# Mutating a nanobody against proteasome assembly chaperone 3

The target is proteasome assembly chaperone 3 from Candidatus Lokiarchaeota archaeon.

Target sequence: MKAIIERSKQLDKIKIHISIFTLHKSYLVLISDQETMGIGNVTLGIPPSIEGMKVSAATHQLFGVQQKILSNIIVEKISSFFNAPVLLLLFLKSISDDQEISKPLILFLNEILIDIPKNGNI

Starting nanobody, numbered sequentially rather than by an antibody scheme: QVQLQESGGGLVAAGGSLRLSCAASGNINNNWIFGWYRQAPGKERELVASIFSGAIIDYADSVKGRFTISRDNAKNTVYLAMASLKPEDTAVYYCAAVEFLKTSLDWDPPEAYDYWGQGTQVTVSS

Computed backbone of the complex, before any changes:
Amino acid sequence: MKAIIERSKQLDKIKIHISIFTLHKSYLVLISDQETMGIGNVTLGIPPSIEGMKVSAATHQLFGVQQKILSNIIVEKISSFFNAPVLLLLFLKSISDDQEISKPLILFLNEILIDIPKNGNI
Amino acid sequence: QVQLQESGGGLVAAGGSLRLSCAASGNINNNWIFGWYRQAPGKERELVASIFSGAIIDYADSVKGRFTISRDNAKNTVYLAMASLKPEDTAVYYCAAVEFLKTSLDWDPPEAYDYWGQGTQVTVSS
């Protein structure tokens, strides 16, 4: 399985790694502040429409107790961007819920998404 | 469509406190970003504070430790609690809002926001 995006950025004292992989009509996203990836928080994002059918937009916490709000924010953004289901693994060991890194991480994500060529194909 | 209405401005002595309110109407949910901006005479509009999802909060350096932004989702209202007010805080204060999913850049610049209130005057006497 090959990543369509692999980026890292130094955000203050912490280096963030983001990888995006394609699955069948869906995406796997890995985010870590460590050089190795762990499970961390696992969240599923579902867009409001899948394959032309209207569904309820939703986020589902599948595993983990930390970073619930940040995971929901990230997975909603990416699922909306791709208009597809997204499975997010957020593995942050150096960051607590009260860390001020949340906005810089979201801005880094926005930079990555801007750089993805828009799917002009159906 | 979103409409924003500020209230709570007025005249206060230096060292005093005020609480501004921004009542939002329309289709608002947790995915909306709110910001408080201010504009003093002869100056550009500047960020005071922003709040997203109740947990991602940013403050201008000049107000850190003195101002607190908060949001009551049940009332669709955003607050700015201002303490230890200084004459330099004298300005018209504006509430602004944008959908998070529509943002592609930072939401500190006023250009990031789609909706604005009419403003409320805060005057701090020395």
């Amino acid at each position: 399985m090959k990543a369509i995006i692999e980026r890292s950025k130094q955000l203050d004292k912490i280096k963030i790694h983001i990888s995006i992989f394609t699955l069948h009509k869906s995406y796997l996203v890995l985010i870590s502040d460590q050089e190795t990836m762990g499970i961390g928080n696992v969240t599923l994002g579902i867009p409001p429409s899948i394959e032309g059918m209207k569904v309820s937009a939703a986020t589902h916490q599948l595993f983990g107790v930390q970073q619930k709000i940040l995971s929901n924010i990230i997975v909603e953004k990416i699922s909306s961007f791709f208009n597809a289901p997204v499975l997010l693994l957020l593995f942050l060991k150096s960051i607590s819920d009260d860390q001020e890194i949340s906005k810089p991480l979201i801005l880094f994500l926005n930079e990555i998404l801007i750089d993805i060529p828009k799917n002009g194909n159906i | 469509q979103v409409q924003l209405q500020e209230s709570g401005g007025g005249l206060v002595a230096a060292g005093g406190s005020l609480r501004l309110s921004c009542a939002a109407s329309g289709n608002i949910n947790n995915n909306w970003i709110f910001g408080w901006y201010r504009q003093a005479p002869g100056k550009e509009r500047e960020l005071v504070a922003s709040i997203f999802s109740g947990a991602i909060i940013d403050y201008a350096d000049s107000v850190k430790g003195r101002f607190t932004i908060s949001r009551d989702n049940a009332k669709n209202t955003v607050y700015l609690a201002m303490a230890s007010l200084k004459p330099e805080d004298t300005a018209v204060y504006y509430c602004a809002a944008v959908e998070f999913l529509k943002t592609s850049l930072d939401w500190d610049p006023p250009e990031a926001y789609d909706y604005w209130g009419q403003g409320t005057q805060v005057t701090v006497s020395s």

All structures and binding effects here are computed, not measured, and may be mistaken.

## 1. What does D to P at position 58 do?

In the starting nanobody, which is the first template, D58 of CDR2 forms a salt bridge with the target's K103. Predicted affinity falls sharply with proline, and the mutation is dropped. No reliable pose emerges, so the cause is uncertain, but proline removes the charge and may also distort the backbone.

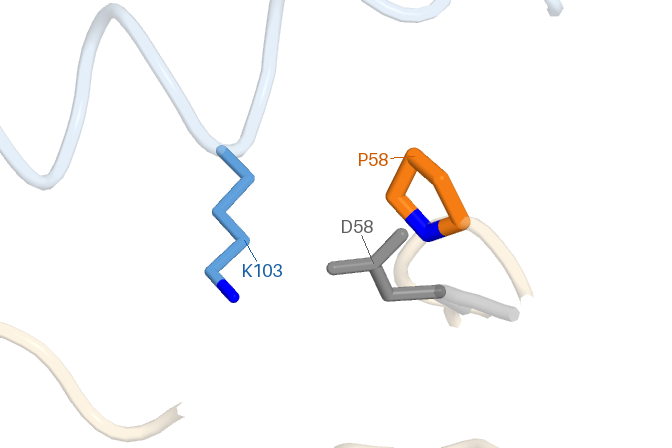
D to P at position 58, overlaid on the template's pose near target K103, with the old side chain gray, the new one orange and the target blue. In every panel, a dashed line is a polar contact in that particular model; the text counts only contacts that most of the models share.

## 2. What if D to T at position 58 joins T to L at 103 and S to I at 104?

The binder's D58 pairs with target K103. In CDR3, T103 hydrogen-bonds to target K77 through backbone and side chain, and S104 rests against target I114. Predicted affinity falls steeply, and the template stays. The complex cannot be modelled with confidence. Losing polar partners for the lysines is a plausible cause, though no mutation can be singled out.

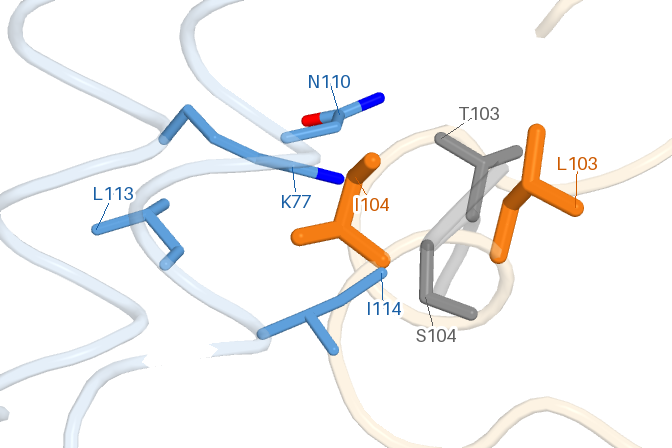
T to L at position 103 and S to I at 104, overlaid on the template's pose beside target K77, N110, L113 and I114.

## 3. How do F to Y at position 52, L to Q at 101 and D to Y at 108 fare?

F52 of CDR2 lies against target I73. In CDR3, L101 contacts target K77 and S80, and D108 forms a salt bridge with target K103. Predicted affinity falls, so none of these is kept.

The binder shifts. Y52 reaches target I73 and I106, but Q101 only grazes target N110 and I114, and Y108 only brushes K103. New packing appears elsewhere, while the hydrogen bonds from binder N31 to target E76 and from the binder's T103 backbone to K77 disappear. The packing probably fails to repay the lost polar contacts.

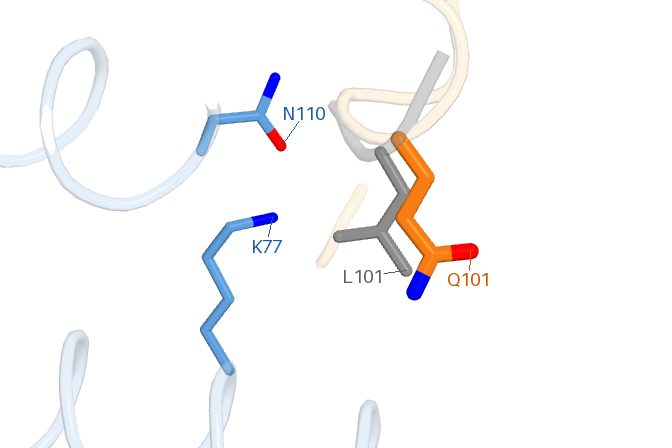
L to Q at position 101 near target K77 and N110, with the template overlaid on the new pose.

## 4. What about F to L at position 52 alone?

The binder's F52 sets its ring against target I73. With leucine, predicted affinity rises, and this design becomes the template. L52 keeps that contact, and binder D58 now also packs against target K103. A smaller hydrophobic side chain may let CDR2 settle more comfortably on the target's helices.

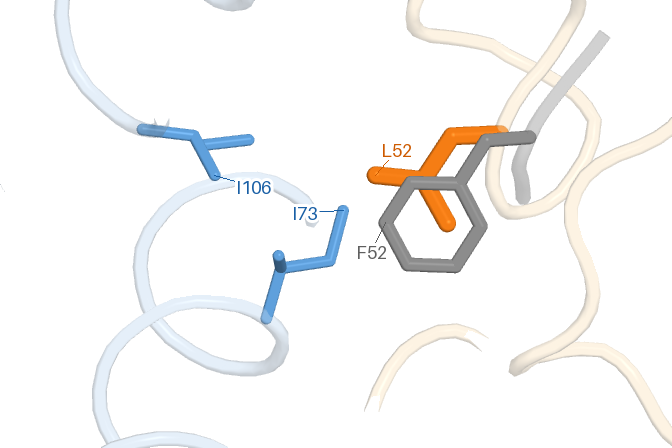
F to L at position 52, with target I73 and I106.

## 5. What follows from E to N at position 99, F to N at 100 and S to L at 104?

All three lie in CDR3. E99 has no steady partner on the target. F100 packs against target I73, K77 and I106, and its backbone hydrogen-bonds to K77. S104 only skims target K77, N110 and I114 in this template. Predicted affinity rises, and all three mutations are carried forward.

L104 nestles against target N110, L113 and I114. N100 keeps the backbone bond and packing with K77 and adds a side-chain hydrogen bond, while N99 still lacks a steady contact. Binder N31 gains packing with target I73 and a hydrogen bond to its backbone, though T103 loses its side-chain bond to K77 and D58 its packing with K103. Leucine covering a hydrophobic patch and asparagine suiting the lysine may both contribute.

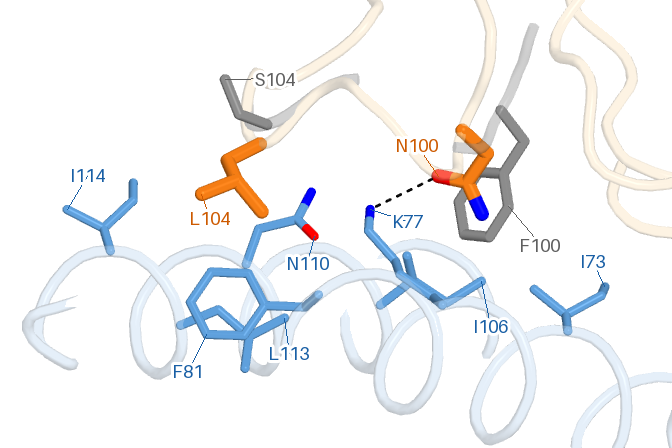
F to N at position 100 and S to L at 104, with target residues including I73, K77, N110, L113 and I114.

## 6. What happens with L to M at position 52, L to I at 101 and D to M at 106?

The binder's L52 touches target I73, and its L101 lies across E76, K77 and S80. D106 of CDR3 forms a salt bridge with target K103 and leans on L107. Predicted affinity falls far below the template's, and the design is set aside. With no dependable pose, contacts cannot show whether the lost charge or the altered shapes are responsible.

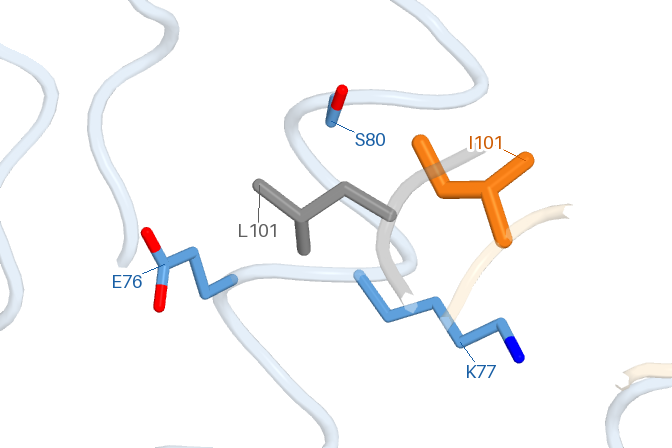
L to I at position 101, overlaid on the template's pose beside target E76, K77 and S80.

## 7. What is the effect of S to D at position 53, L to R at 104 and L to E at 105?

S53 of CDR2 touches target I73. Binder L104 covers target N110, L113 and I114, while its neighbor L105 only grazes L107 and N110. Predicted affinity holds about level, and the template stays.

D53 contacts target I69 and I73, R104 lies against F81 and I114, and the backbone of E105 hydrogen-bonds to N110. Arginine's long carbon chain may partly stand in for leucine, or gains and losses may cancel.

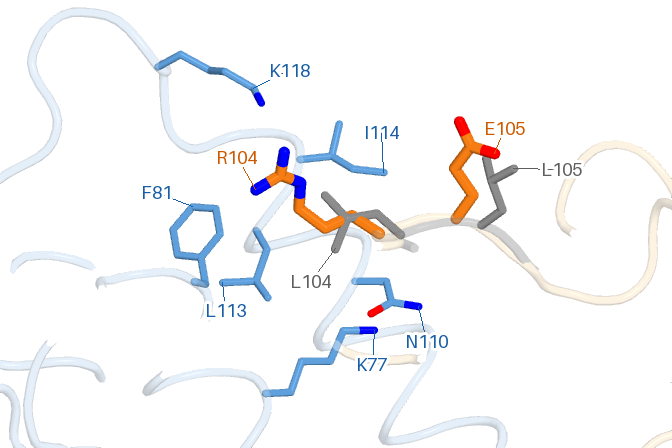
L to R at position 104 and L to E at 105, with target residues including F81, N110, L113 and I114.

## 8. Where do N to L at position 100, L to G at 104 and L to M at 105 lead?

The binder's N100 hydrogen-bonds to target K77, L104 sits on the patch around target I114, and L105 makes only glancing contact. The result is a large fall in predicted affinity, and the mutations are discarded.

L100 retains just the backbone bond to K77, G104 scarcely reaches the patch, and M105 remains peripheral. Binder N31 and I56 also lose hold of target I73. Stripping the side chain from 104 and the amide from 100 probably both hurt.

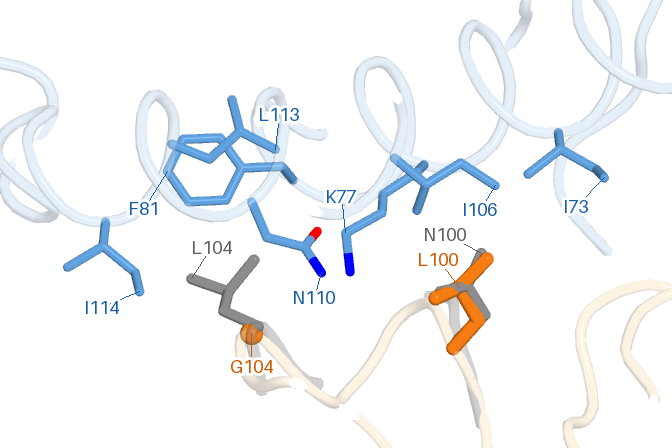
N to L at position 100 and L to G at 104, with target residues including I73, K77, N110, L113 and I114.

## 9. How does the binder take N to Q at position 100, L to F at 101 and D to A at 108?

Its N100 bonds to target K77, L101 contacts E76, K77 and S80, and D108 pairs with K103. Predicted affinity falls heavily, leaving the template in place. No trustworthy pose is found. Larger side chains might crowd the helix carrying K77, and alanine cannot form a salt bridge.

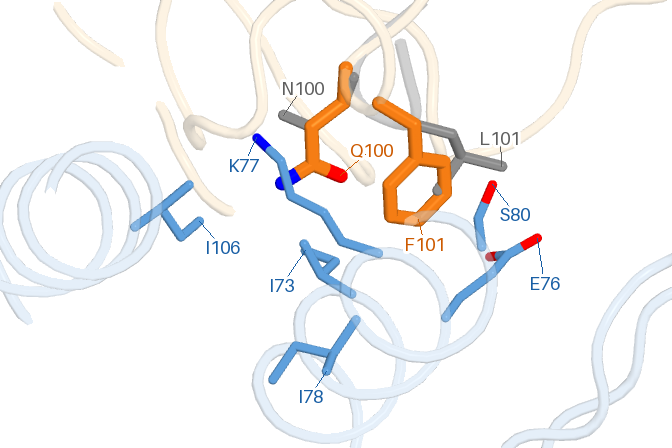
N to Q at position 100 and L to F at 101, overlaid on the template's pose near target E76, K77 and S80.

## 10. What comes of S to Y at position 53, N to A at 100 and W to F at 107?

Binder S53 touches target I73, and N100 bonds to target K77. W107 of CDR3 spreads over target K103, I106 and L107. Predicted affinity falls sharply, and nothing is kept. The pose is too uncertain to explain this, although alanine lacks the amide and phenylalanine offers less surface than tryptophan.

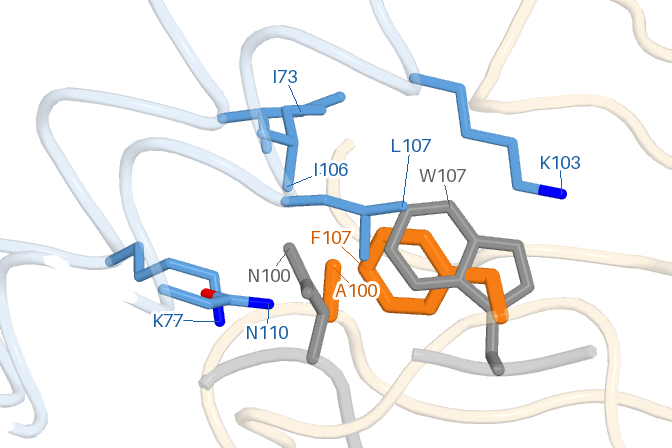
N to A at position 100 and W to F at 107, with target residues including K77, K103, I106 and L107.

## 11. What if N to Q at position 100 and L to F at 101 come with L to F at 104?

The binder's N100 and L101 meet the target around K77, while L104 meets N110, L113 and I114. Predicted affinity again falls a long way, and the template stands. There is no reliable pose to inspect. Design 9 shares Q100 and F101, which casts suspicion on that pair without isolating either.

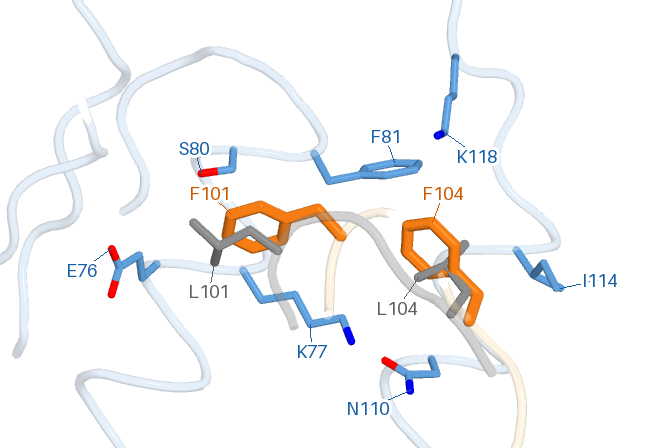
L to F at positions 101 and 104, with target residues including E76, K77, S80, F81 and I114.

## 12. What does D to N at position 106 do by itself?

Binder D106 forms a salt bridge with target K103 and touches L107. Predicted affinity falls, so the template is unchanged. N106 still touches L107 but loses the salt bridge. Elsewhere, binder D58 gains packing with K103, and N100 loses its packing with K77. Because the two side chains are similar in shape, the missing charge is the likely cost.

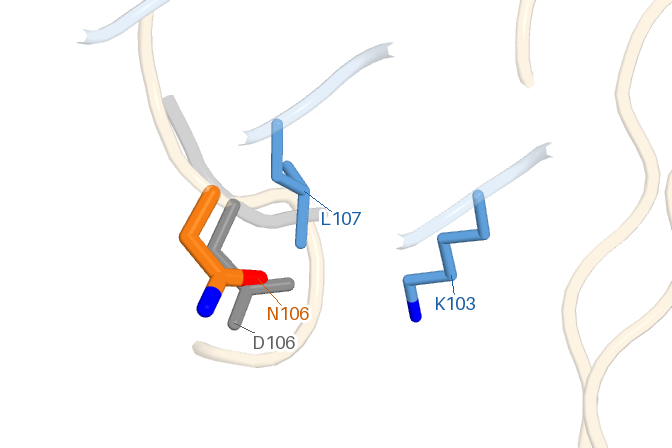
D to N at position 106, with target K103 and L107.

## 13. And D to N at position 106 together with L to A at 101 and P to E at 109?

Binder D106 pairs with target K103, L101 spans target E76, K77 and S80, and P109 of CDR3 has no steady contact. Predicted affinity rises, making this design the template.

A101 touches only E76, N106 keeps L107 without the salt bridge, and E109 finds no steady partner. Binder N31 gains packing with target E76 and L104 with F81, while I56 loses its packing with I73 and N100 with K77. Since N106 alone is unfavorable, the gain presumably involves A101, E109 or both. Alanine may let the loops seat better, and glutamate restores the net charge.

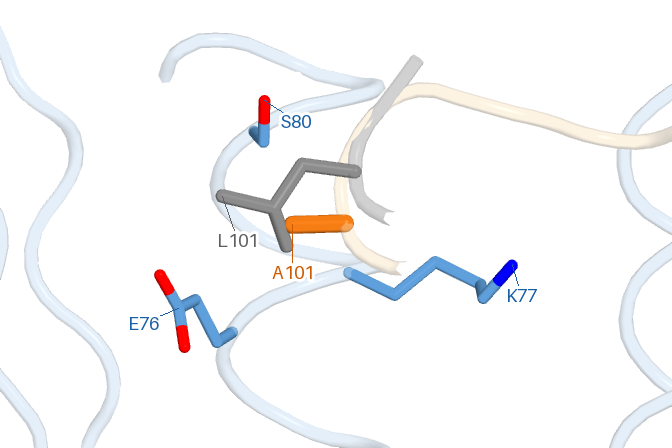
L to A at position 101, with target E76, K77 and S80.

## 14. How does S to Q at position 53 turn out?

The binder's S53 rests on target I73. Predicted affinity falls with glutamine, and serine stays. Q53 reaches target I69 as well as I73, but binder N31 loses its hydrogen bond to the I73 backbone. The longer side chain may nudge the neighboring CDR1 out of place.

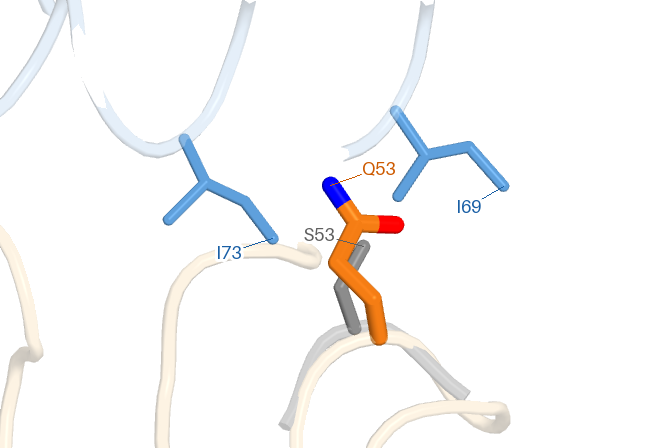
S to Q at position 53, with target I69 and I73.

## 15. What changes with W to D at position 107?

Binder W107 lies over target K103, I106 and L107. Predicted affinity falls steeply, and tryptophan is retained. D107 forms a salt bridge with K103, but binder D108 loses its own. The design apparently gives up broad hydrophobic packing merely to swap one acidic partner for another.

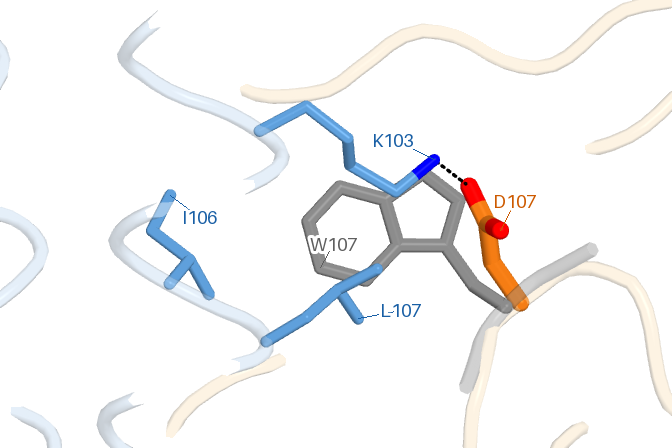
W to D at position 107, with target K103, I106 and L107.

## Which design comes out best?

Design 13 does, with a confidently modelled interface and predicted affinity far above that of the starting nanobody. It carries F to L at position 52, E to N at 99, F to N at 100, L to A at 101, S to L at 104, D to N at 106 and P to E at 109.

Final sequence: QVQLQESGGGLVAAGGSLRLSCAASGNINNNWIFGWYRQAPGKERELVASILSGAIIDYADSVKGRFTISRDNAKNTVYLAMASLKPEDTAVYYCAAVNNAKTLLNWDEPEAYDYWGQGTQVTVSS

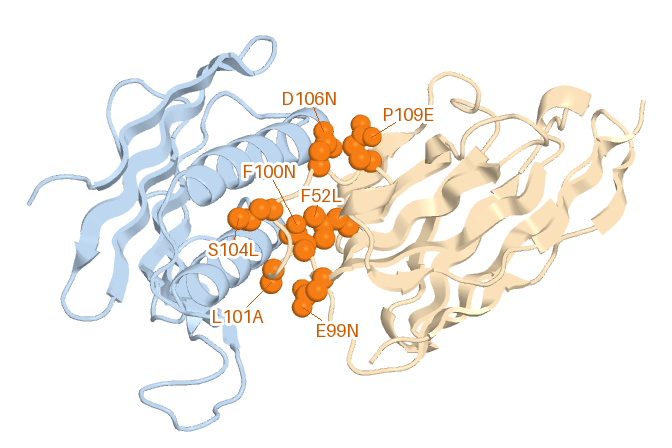
The whole final complex, with the target pale blue, the binder pale orange and side chains that differ from the start as orange spheres.

## What does this target want from a binder?

The predictions favor hydrophobic cover for the target's helices and polar partners for its lysines. Single mutations support tryptophan at binder position 107, over target K103, I106 and L107, and leucine at 52 with serine at 53, against I73.

Combined mutations suggest asparagine at 100 for target K77, a small residue at 101 beside E76, and leucine at 104 for the patch of F81, L113 and I114, where arginine may also be tolerated. The favored model keeps binder D58 and D108 paired with target K103, and binder N29 and N31 hydrogen-bonded to E76.

The predictions disfavor proline at 58, glutamine at 53 and aspartate at 107, and, less certainly, glycine at 104 or glutamine at 100 paired with phenylalanine at 101. Removing an acid that pairs with target K103 lowers predicted affinity in every design except the one that also brings A101 and E109.